# Fitting a nanobody to the helices and strands of an ABM domain

The site on this ABM domain-containing protein mixes aliphatic and aromatic side chains with acids, bases and amides. A binder must cover the nonpolar surface while compensating any polar group that it takes away from water. All structures and binding outcomes described here are computed, and none is an experimental measurement.

Target sequence: MIYITVKKKLKPGTAEAYLAASQAYTDATRAEPGNLFYEHYRSVDDPDTILTIEAFTDKAAGEAHVNTDHFQNGVDGDAKQYIAERPDIMYIDAADRDGWDKMSEF

Starting nanobody: DVQLQASGGGSVQAGGSLRLSCVASQNDVNLNFSGWYRQVPGSQRERVALIYLELTSYAGSVEGRFTISRDNAKNSIYLQMNNLKPEDSAVYYCRAPELGDYWGQGTQVTVSS

In silico complex, binder last:
Amino acid sequence: MIYITVKKKLKPGTAEAYLAASQAYTDATRAEPGNLFYEHYRSVDDPDTILTIEAFTDKAAGEAHVNTDHFQNGVDGDAKQYIAERPDIMYIDAADRDGWDKMSEF
Amino acid sequence: DVQLQASGGGSVQAGGSLRLSCVASQNDVNLNFSGWYRQVPGSQRERVALIYLELTSYAGSVEGRFTISRDNAKNSIYLQMNNLKPEDSAVYYCRAPELGDYWGQGTQVTVSS
């Protein structure tokens, strides 16, 4: 599994506009056969921070994602206008994983 | 002020190899998303190779022959071109689209049969 997380600091008060404008890119990414998930979460402590988590089945699926028209036209599409500074990003090759597990404690 | 400098072009025989380099200035250019394009006179620039973090993509015509790489310590990307064909003859450009549309100066690659 290729796992990517992106921390995006937005222009003040634009989180809902960002999420609305990012929907087309989100839908296109979720339609990729190799996409496991593509999800946005808003920070409780800073409502202008969005965490995006995304996963692809393997490196080939991740490379297919980079080769898509929607990726090459620009990550986030029109929602990029609301980003205030260069996002933080982590890339993890978790070869022994294929998605979420359930916690045994619940 | 961002400058991208492509180098390493030249003339080779078909089946030969070249290695292109692209060096960004010290101006905070993020090369995590970057790539190589080429142009033949009278045609549009075509995408040759992209790198995004540890993910790569290639035009079908160069897949298996060309390899893109990045060295963050040298603020550089590279294109290793093996088994060159006459149809690979073009001016090669590097690009870093983050924070603007940065194009390198082109470097000529000429492959003779």

Residues are numbered sequentially along each chain, not by an antibody scheme. Each trial mutates the baseline, the best design so far, and is compared with it.

## CDR3 and the target's loop

Trial 1 changes P to I at position 97 of the binder, where proline has no lasting contact with the target. The variant ranks higher and becomes the baseline. I97 makes no lasting contact either, but binder E98 gains a salt bridge to target R86 and binder L99 settles against target E85. Removing proline probably lets CDR3 place these neighbours better.

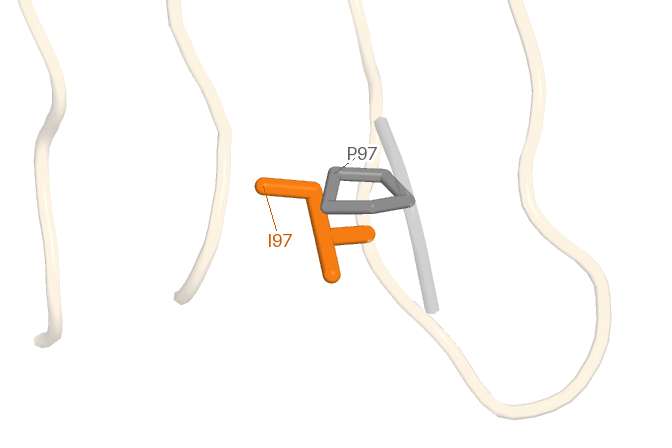
P to I at position 97, with the old side chain gray, the new one orange and no target residue, otherwise blue, near enough to draw. Only one of the repeated predictions is pictured each time, with dashes for its possible hydrogen bonds; some don't hold up in repeat predictions, and the text doesn't count them.

Trial 2 shortens the acid paired with target R86, E to D at position 98. The prediction is about level, and the baseline stands. D98 keeps the salt bridge and adds a backbone hydrogen bond to target K80, so either acid apparently serves.

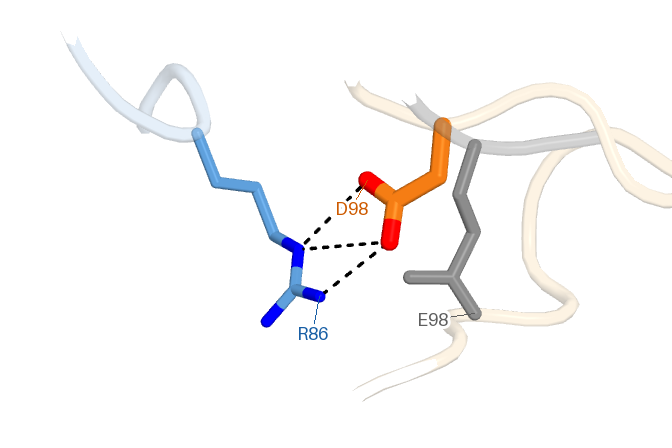
E to D at position 98, beside target R86.

## CDR2 across strand and helix

Trial 3 combines N to T at position 30, L to E at 53, E to T at 54 and Y to R at 58. Binder L53 lies against target I89 and Y91, and binder E54 against Y91, while N30 and Y58 only graze target R86 and N67, respectively. The variant ranks far lower and cannot be placed reliably on the target. A charge at 53 facing nonpolar strand residues is a plausible cause, though it is not tested alone.

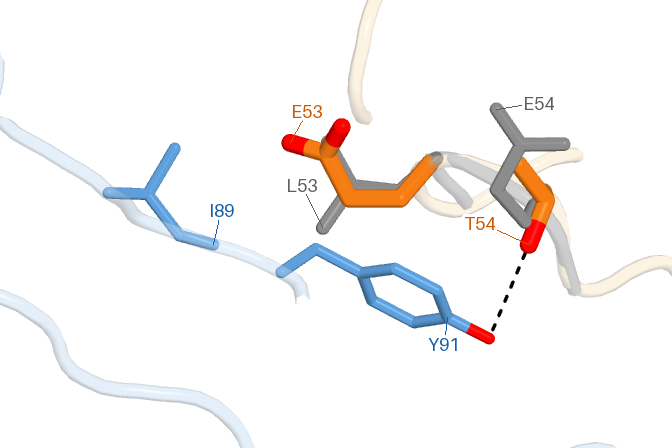
L to E at position 53 and E to T at 54, with target I89 and Y91.

Trial 4 changes L to F at position 53, L to Y at 55, T to V at 56 and E to G at 98. Binder L53 covers target I89 and Y91, and L55 sits among target G62, E63, V66 and Y91. T56 hydrogen bonds to target E63, and E98 pairs with target R86. This design comes out far behind in the prediction, with its binding geometry uncertain. Crowding by the rings and loss of the salt bridge could both contribute.

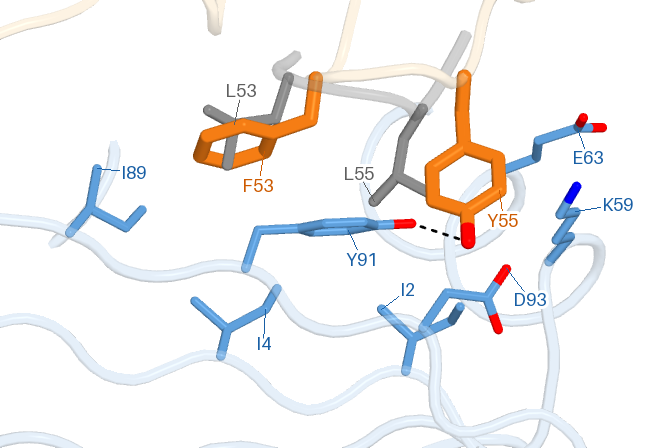
L to Y at position 55 and L to F at 53, near target residues including E63, I89 and Y91.

Trial 5 makes Y to W at position 52, where tyrosine touches target V66, F71 and I89. The mutation is expected to reduce affinity and is dropped. W52 retains V66 and F71 and reaches target I4, F56, G62 and H65, but leaves I89, while binder L50 loses target Q72. In this baseline, the larger ring seems to fit at the expense of existing packing.

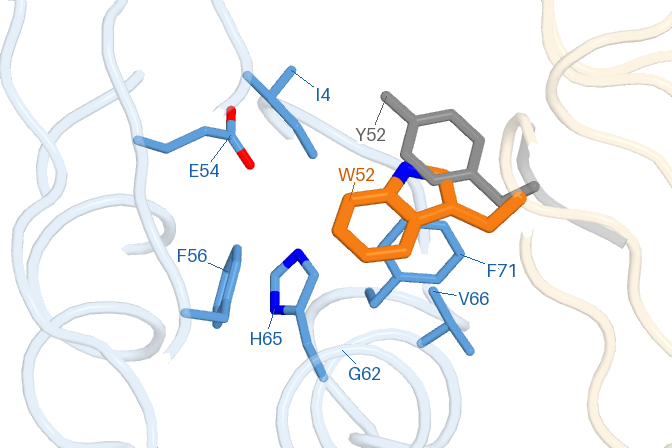
Y to W at position 52, among target residues including I4, F56, H65, V66 and F71.

## The flanks of CDR3 and CDR2

Trial 6 introduces G to Y at position 100, where glycine does not engage the target. The ranking hardly moves, and the baseline is retained. Tyrosine finds no consistent partner either, which may explain the indifference.

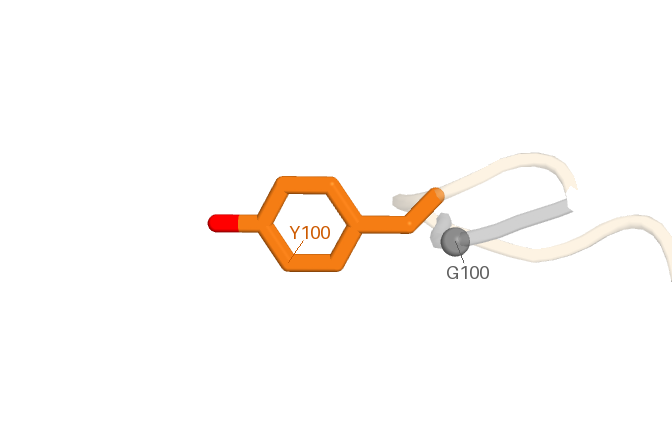
G to Y at position 100, with no target residue close enough to show.

Trial 7 changes D to T at position 101, another binder residue without a persistent target contact. The variant ranks far lower, and its placement becomes unreliable. The contacts do not explain this loss.

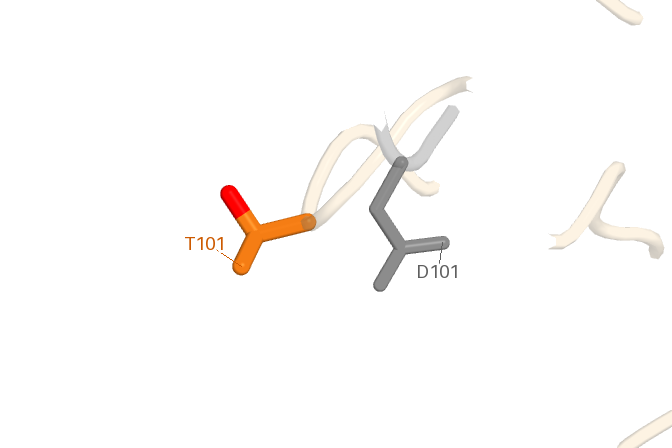
D to T at position 101, laid onto the earlier design's pose, with no target residue in drawing range.

Trial 8 tests T to V at position 56, where threonine makes both backbone and side-chain hydrogen bonds with target E63. Predicted affinity is essentially unchanged, and valine is not adopted. Only the backbone bond survives, suggesting that the hydroxyl is dispensable.

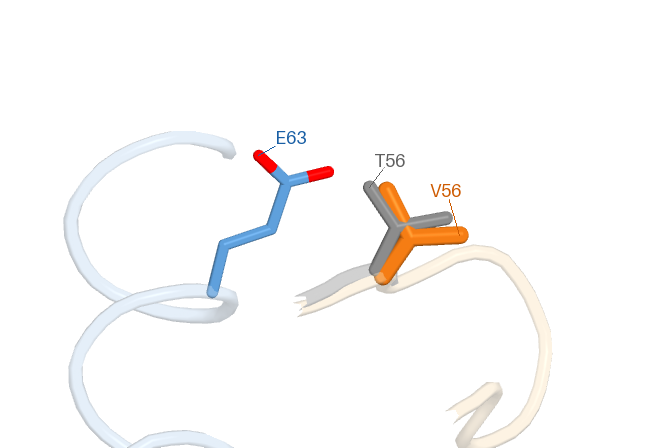
T to V at position 56, beside target E63.

Trial 9 brings together N to S at position 30, T to K at 56, E to D at 98 and G to Y at 100. Beforehand, binder N30 brushes target R86, E98 pairs with that arginine, T56 bonds to target E63, and G100 is unengaged. The combination comes out ahead in the prediction, and all four mutations are carried forward. S30 and D98 now rest against R86, and D98 keeps the salt bridge while adding a backbone hydrogen bond to target K80, which Y100 skims. K56 preserves the backbone bond to E63, and its charge may suit that acid. Since D98 and Y100 are each neutral alone, the gain may come from S30, K56 or the combination.

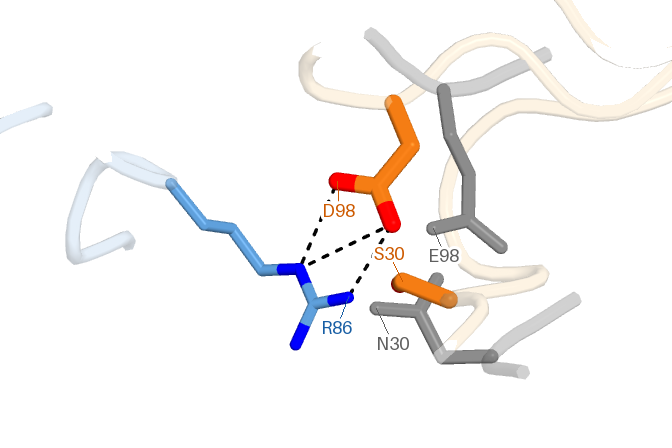
E to D at position 98 and N to S at 30, around target R86.

## The surface around target V66 and I89

Trial 10 changes Y to F at position 52, S to L at 57, D to G at 98 and Y to G at 100. Binder Y52 contacts target V66, F71 and I89, and S57 meets target V66 and N67. D98 holds target K80 and R86, with Y100 just reaching K80. The design ranks far lower and has no dependable binding mode. Losing the salt bridge or adding bulk at 57 may be responsible, but the effects cannot be separated.

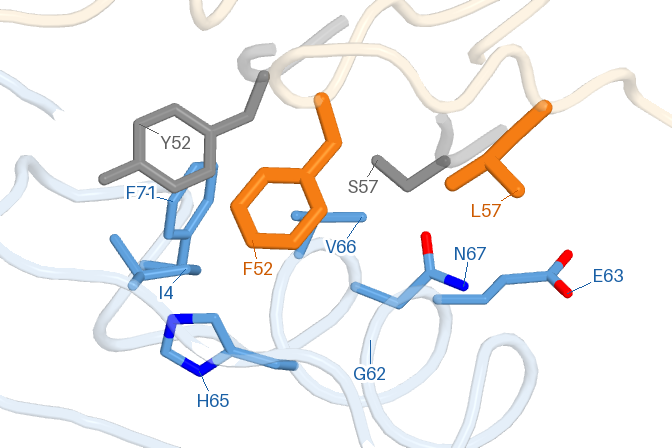
Y to F at position 52 and S to L at 57, near target residues including V66, N67 and F71.

Trial 11 makes only S to D at position 57, against target V66 and N67. The result is expected to be a much weaker binder. Aspartate touches the same residues, so the likely cost is chemical: a carboxylate loses water beside a valine and lies near acidic target E63.

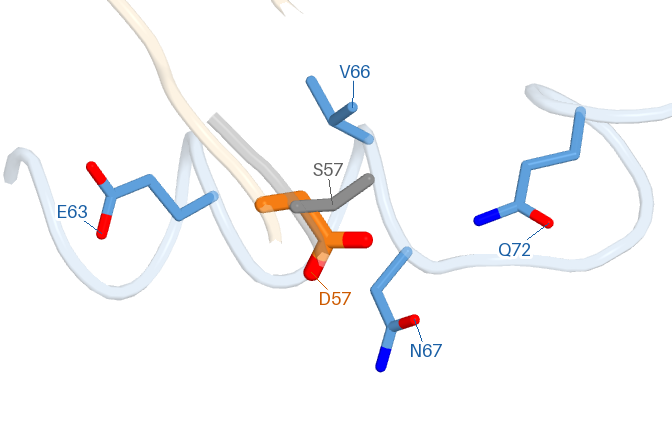
S to D at position 57, with target E63, V66, N67 and Q72.

Trial 12 takes the same serine, facing target V66 and N67, from S to A at position 57. This mutation is expected to enhance affinity and enters the baseline. A57 keeps both contacts, although binder S30 slips away from target R86. A small nonpolar group probably suits the valine surface because it is cheaper to bury than a hydroxyl or a charge.

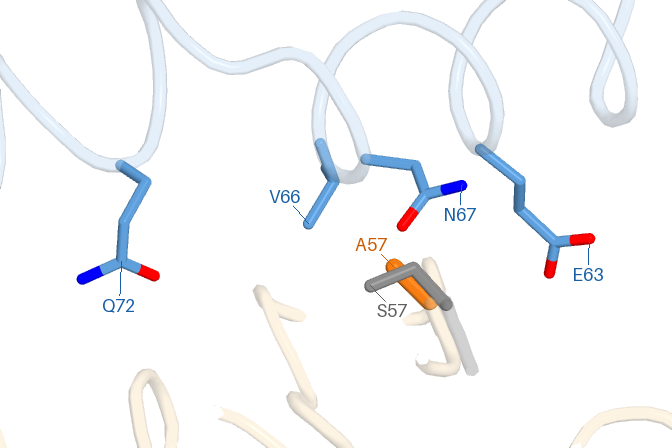
S to A at position 57, with target E63, V66, N67 and Q72.

Trial 13 applies Y to W at position 52 to this baseline, whose tyrosine still meets target V66, F71 and I89. The two designs rank about equally, and tyrosine stays. W52 adds target I4 and H65 and this time keeps I89, which may be why the earlier penalty disappears.

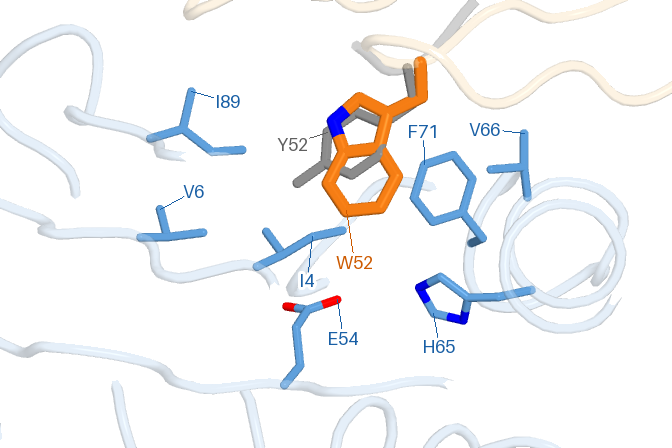
Y to W at position 52, among target residues including I4, H65, V66, F71 and I89.

Trial 14 changes L to V at position 53, which lies on target I89 and Y91. The variant ranks higher and replaces the baseline. V53 holds the same partners, and binder S30 returns to target R86. The shorter, branched side chain may sit more comfortably against the strand.

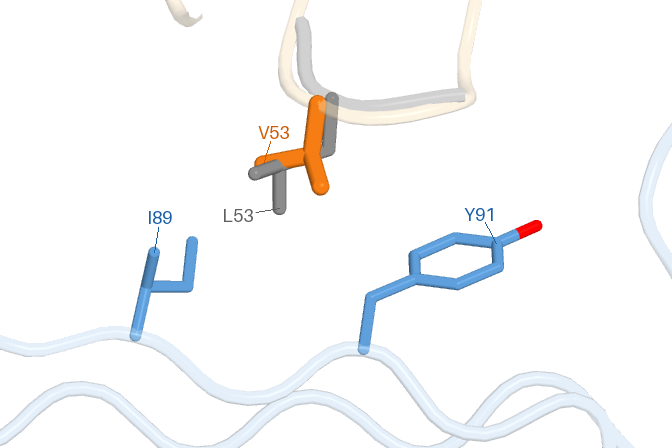
L to V at position 53, against target I89 and Y91.

Trial 15 repeats Y to W at position 52, now next to binder V53, with the tyrosine again touching target V66, F71 and I89. The prediction is close to a tie, leaving the baseline in place. W52 adds target I4 to those contacts, while binder L99 trades target A84 for R86. The extra ring surface appears to bring no net benefit.

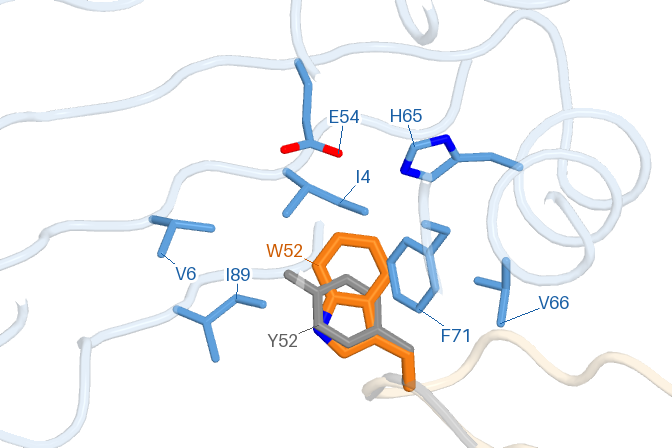
Y to W at position 52, with target residues including I4, V66, F71 and I89.

## The helix around target F71 and its neighbours

Trial 16 combines N to T at position 32, F to L at 33, S to A at 34 and D to T at 101. Binder F33 leans on target F71 and V75, N32 and S34 lack regular partners, and D101 now lies near the like charge of target D76. The design is expected to be a stronger binder and becomes the baseline. L33 keeps the phenylalanine's partners, T32 grazes target I89, A34 stays unengaged, and T101 hydrogen bonds to target D76 and K80. Binder R47 also gains a hydrogen bond to target Q72, and binder L50 gains contact with target V66. Relief of charge repulsion is plausible, yet T101 alone fares badly in trial 7, so any benefit seems to depend on the surrounding sequence.

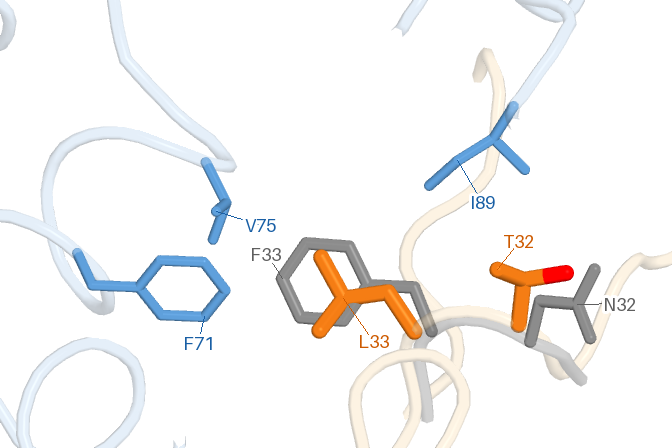
F to L at position 33 and N to T at 32, with target F71, V75 and I89.

Trial 17 changes T to N at position 32, Y to R at 52, V to G at 53 and K to T at 56. Binder Y52 and V53 together cover target V66, F71, I89 and Y91, T32 lightly meets I89, and K56 has a backbone bond to target E63. The variant falls far behind in the prediction, with no trustworthy placement. Putting a charge into the nonpolar patch while removing the valine's packing is a likely, though unisolated, cause.

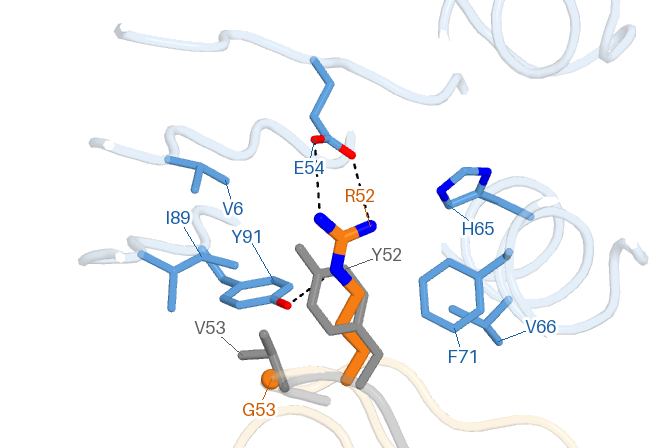
Y to R at position 52 and V to G at 53, near target residues including V66, F71, I89 and Y91.

Trial 18 makes L to Y at position 50, where leucine contacts target V66 and Q72. It ranks lower and is set aside. Y50 keeps both partners and adds target F71, so lost contacts are not the explanation; the ring may simply be too bulky.

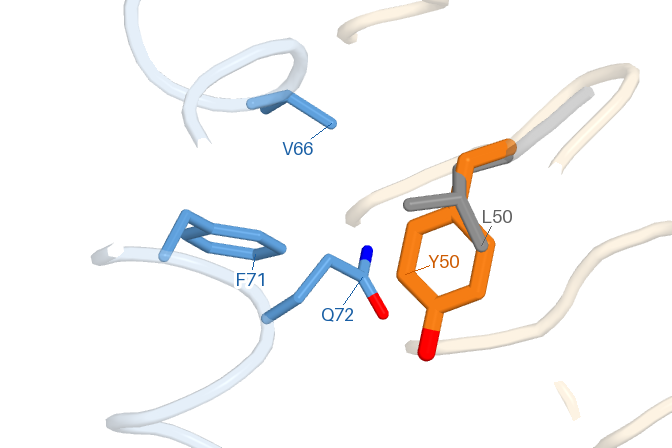
L to Y at position 50, with target V66, F71 and Q72.

## The interface as a whole

The best design comes from trial 16. It ranks far higher than the starting nanobody, and its interface is predicted with confidence. Its mutated residues are S30, T32, L33, A34, V53, K56, A57, I97, D98, Y100 and T101.

Final sequence: DVQLQASGGGSVQAGGSLRLSCVASQNDVSLTLAGWYRQVPGSQRERVALIYVELKAYAGSVEGRFTISRDNAKNSIYLQMNNLKPEDSAVYYCRAIDLYTYWGQGTQVTVSS

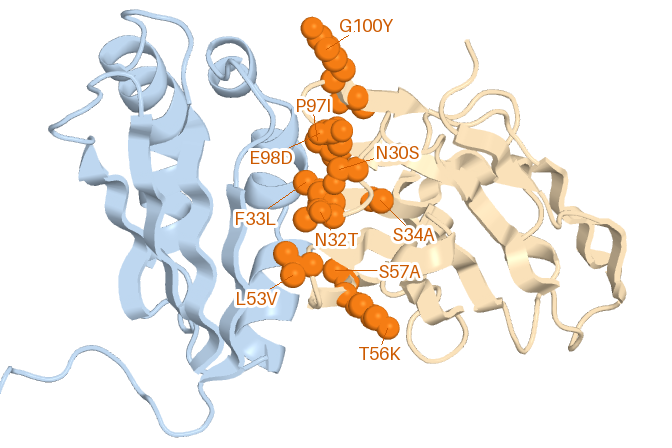
The final complex, with the target pale blue, the binder pale orange and side chains that differ from the start as orange spheres.

The predictions favor a nonpolar core of modest side chains. Binder Y52 supplies a ring for target V66, F71 and I89, flanked by leucines at 50 and 55. Valine at 53 suits target I89 and Y91, and alanine at 57 suits target V66 and N67. Binder L33 and I97 extend this surface to target V75, while L99 covers target I83, A84 and E85.

Around that core, the favored design matches polar groups: an acid at 98 for target R86, binder R95 and T101 for target D76, and binder R47 for target Q72. Position 56 holds target E63 through a backbone hydrogen bond and tolerates different side chains. The predictions disfavor an acid at 57 and tyrosine at 50, and they give no reward for tryptophan at 52. They also disfavor the combinations that put a charge at 52 or 53, or glycine at 98.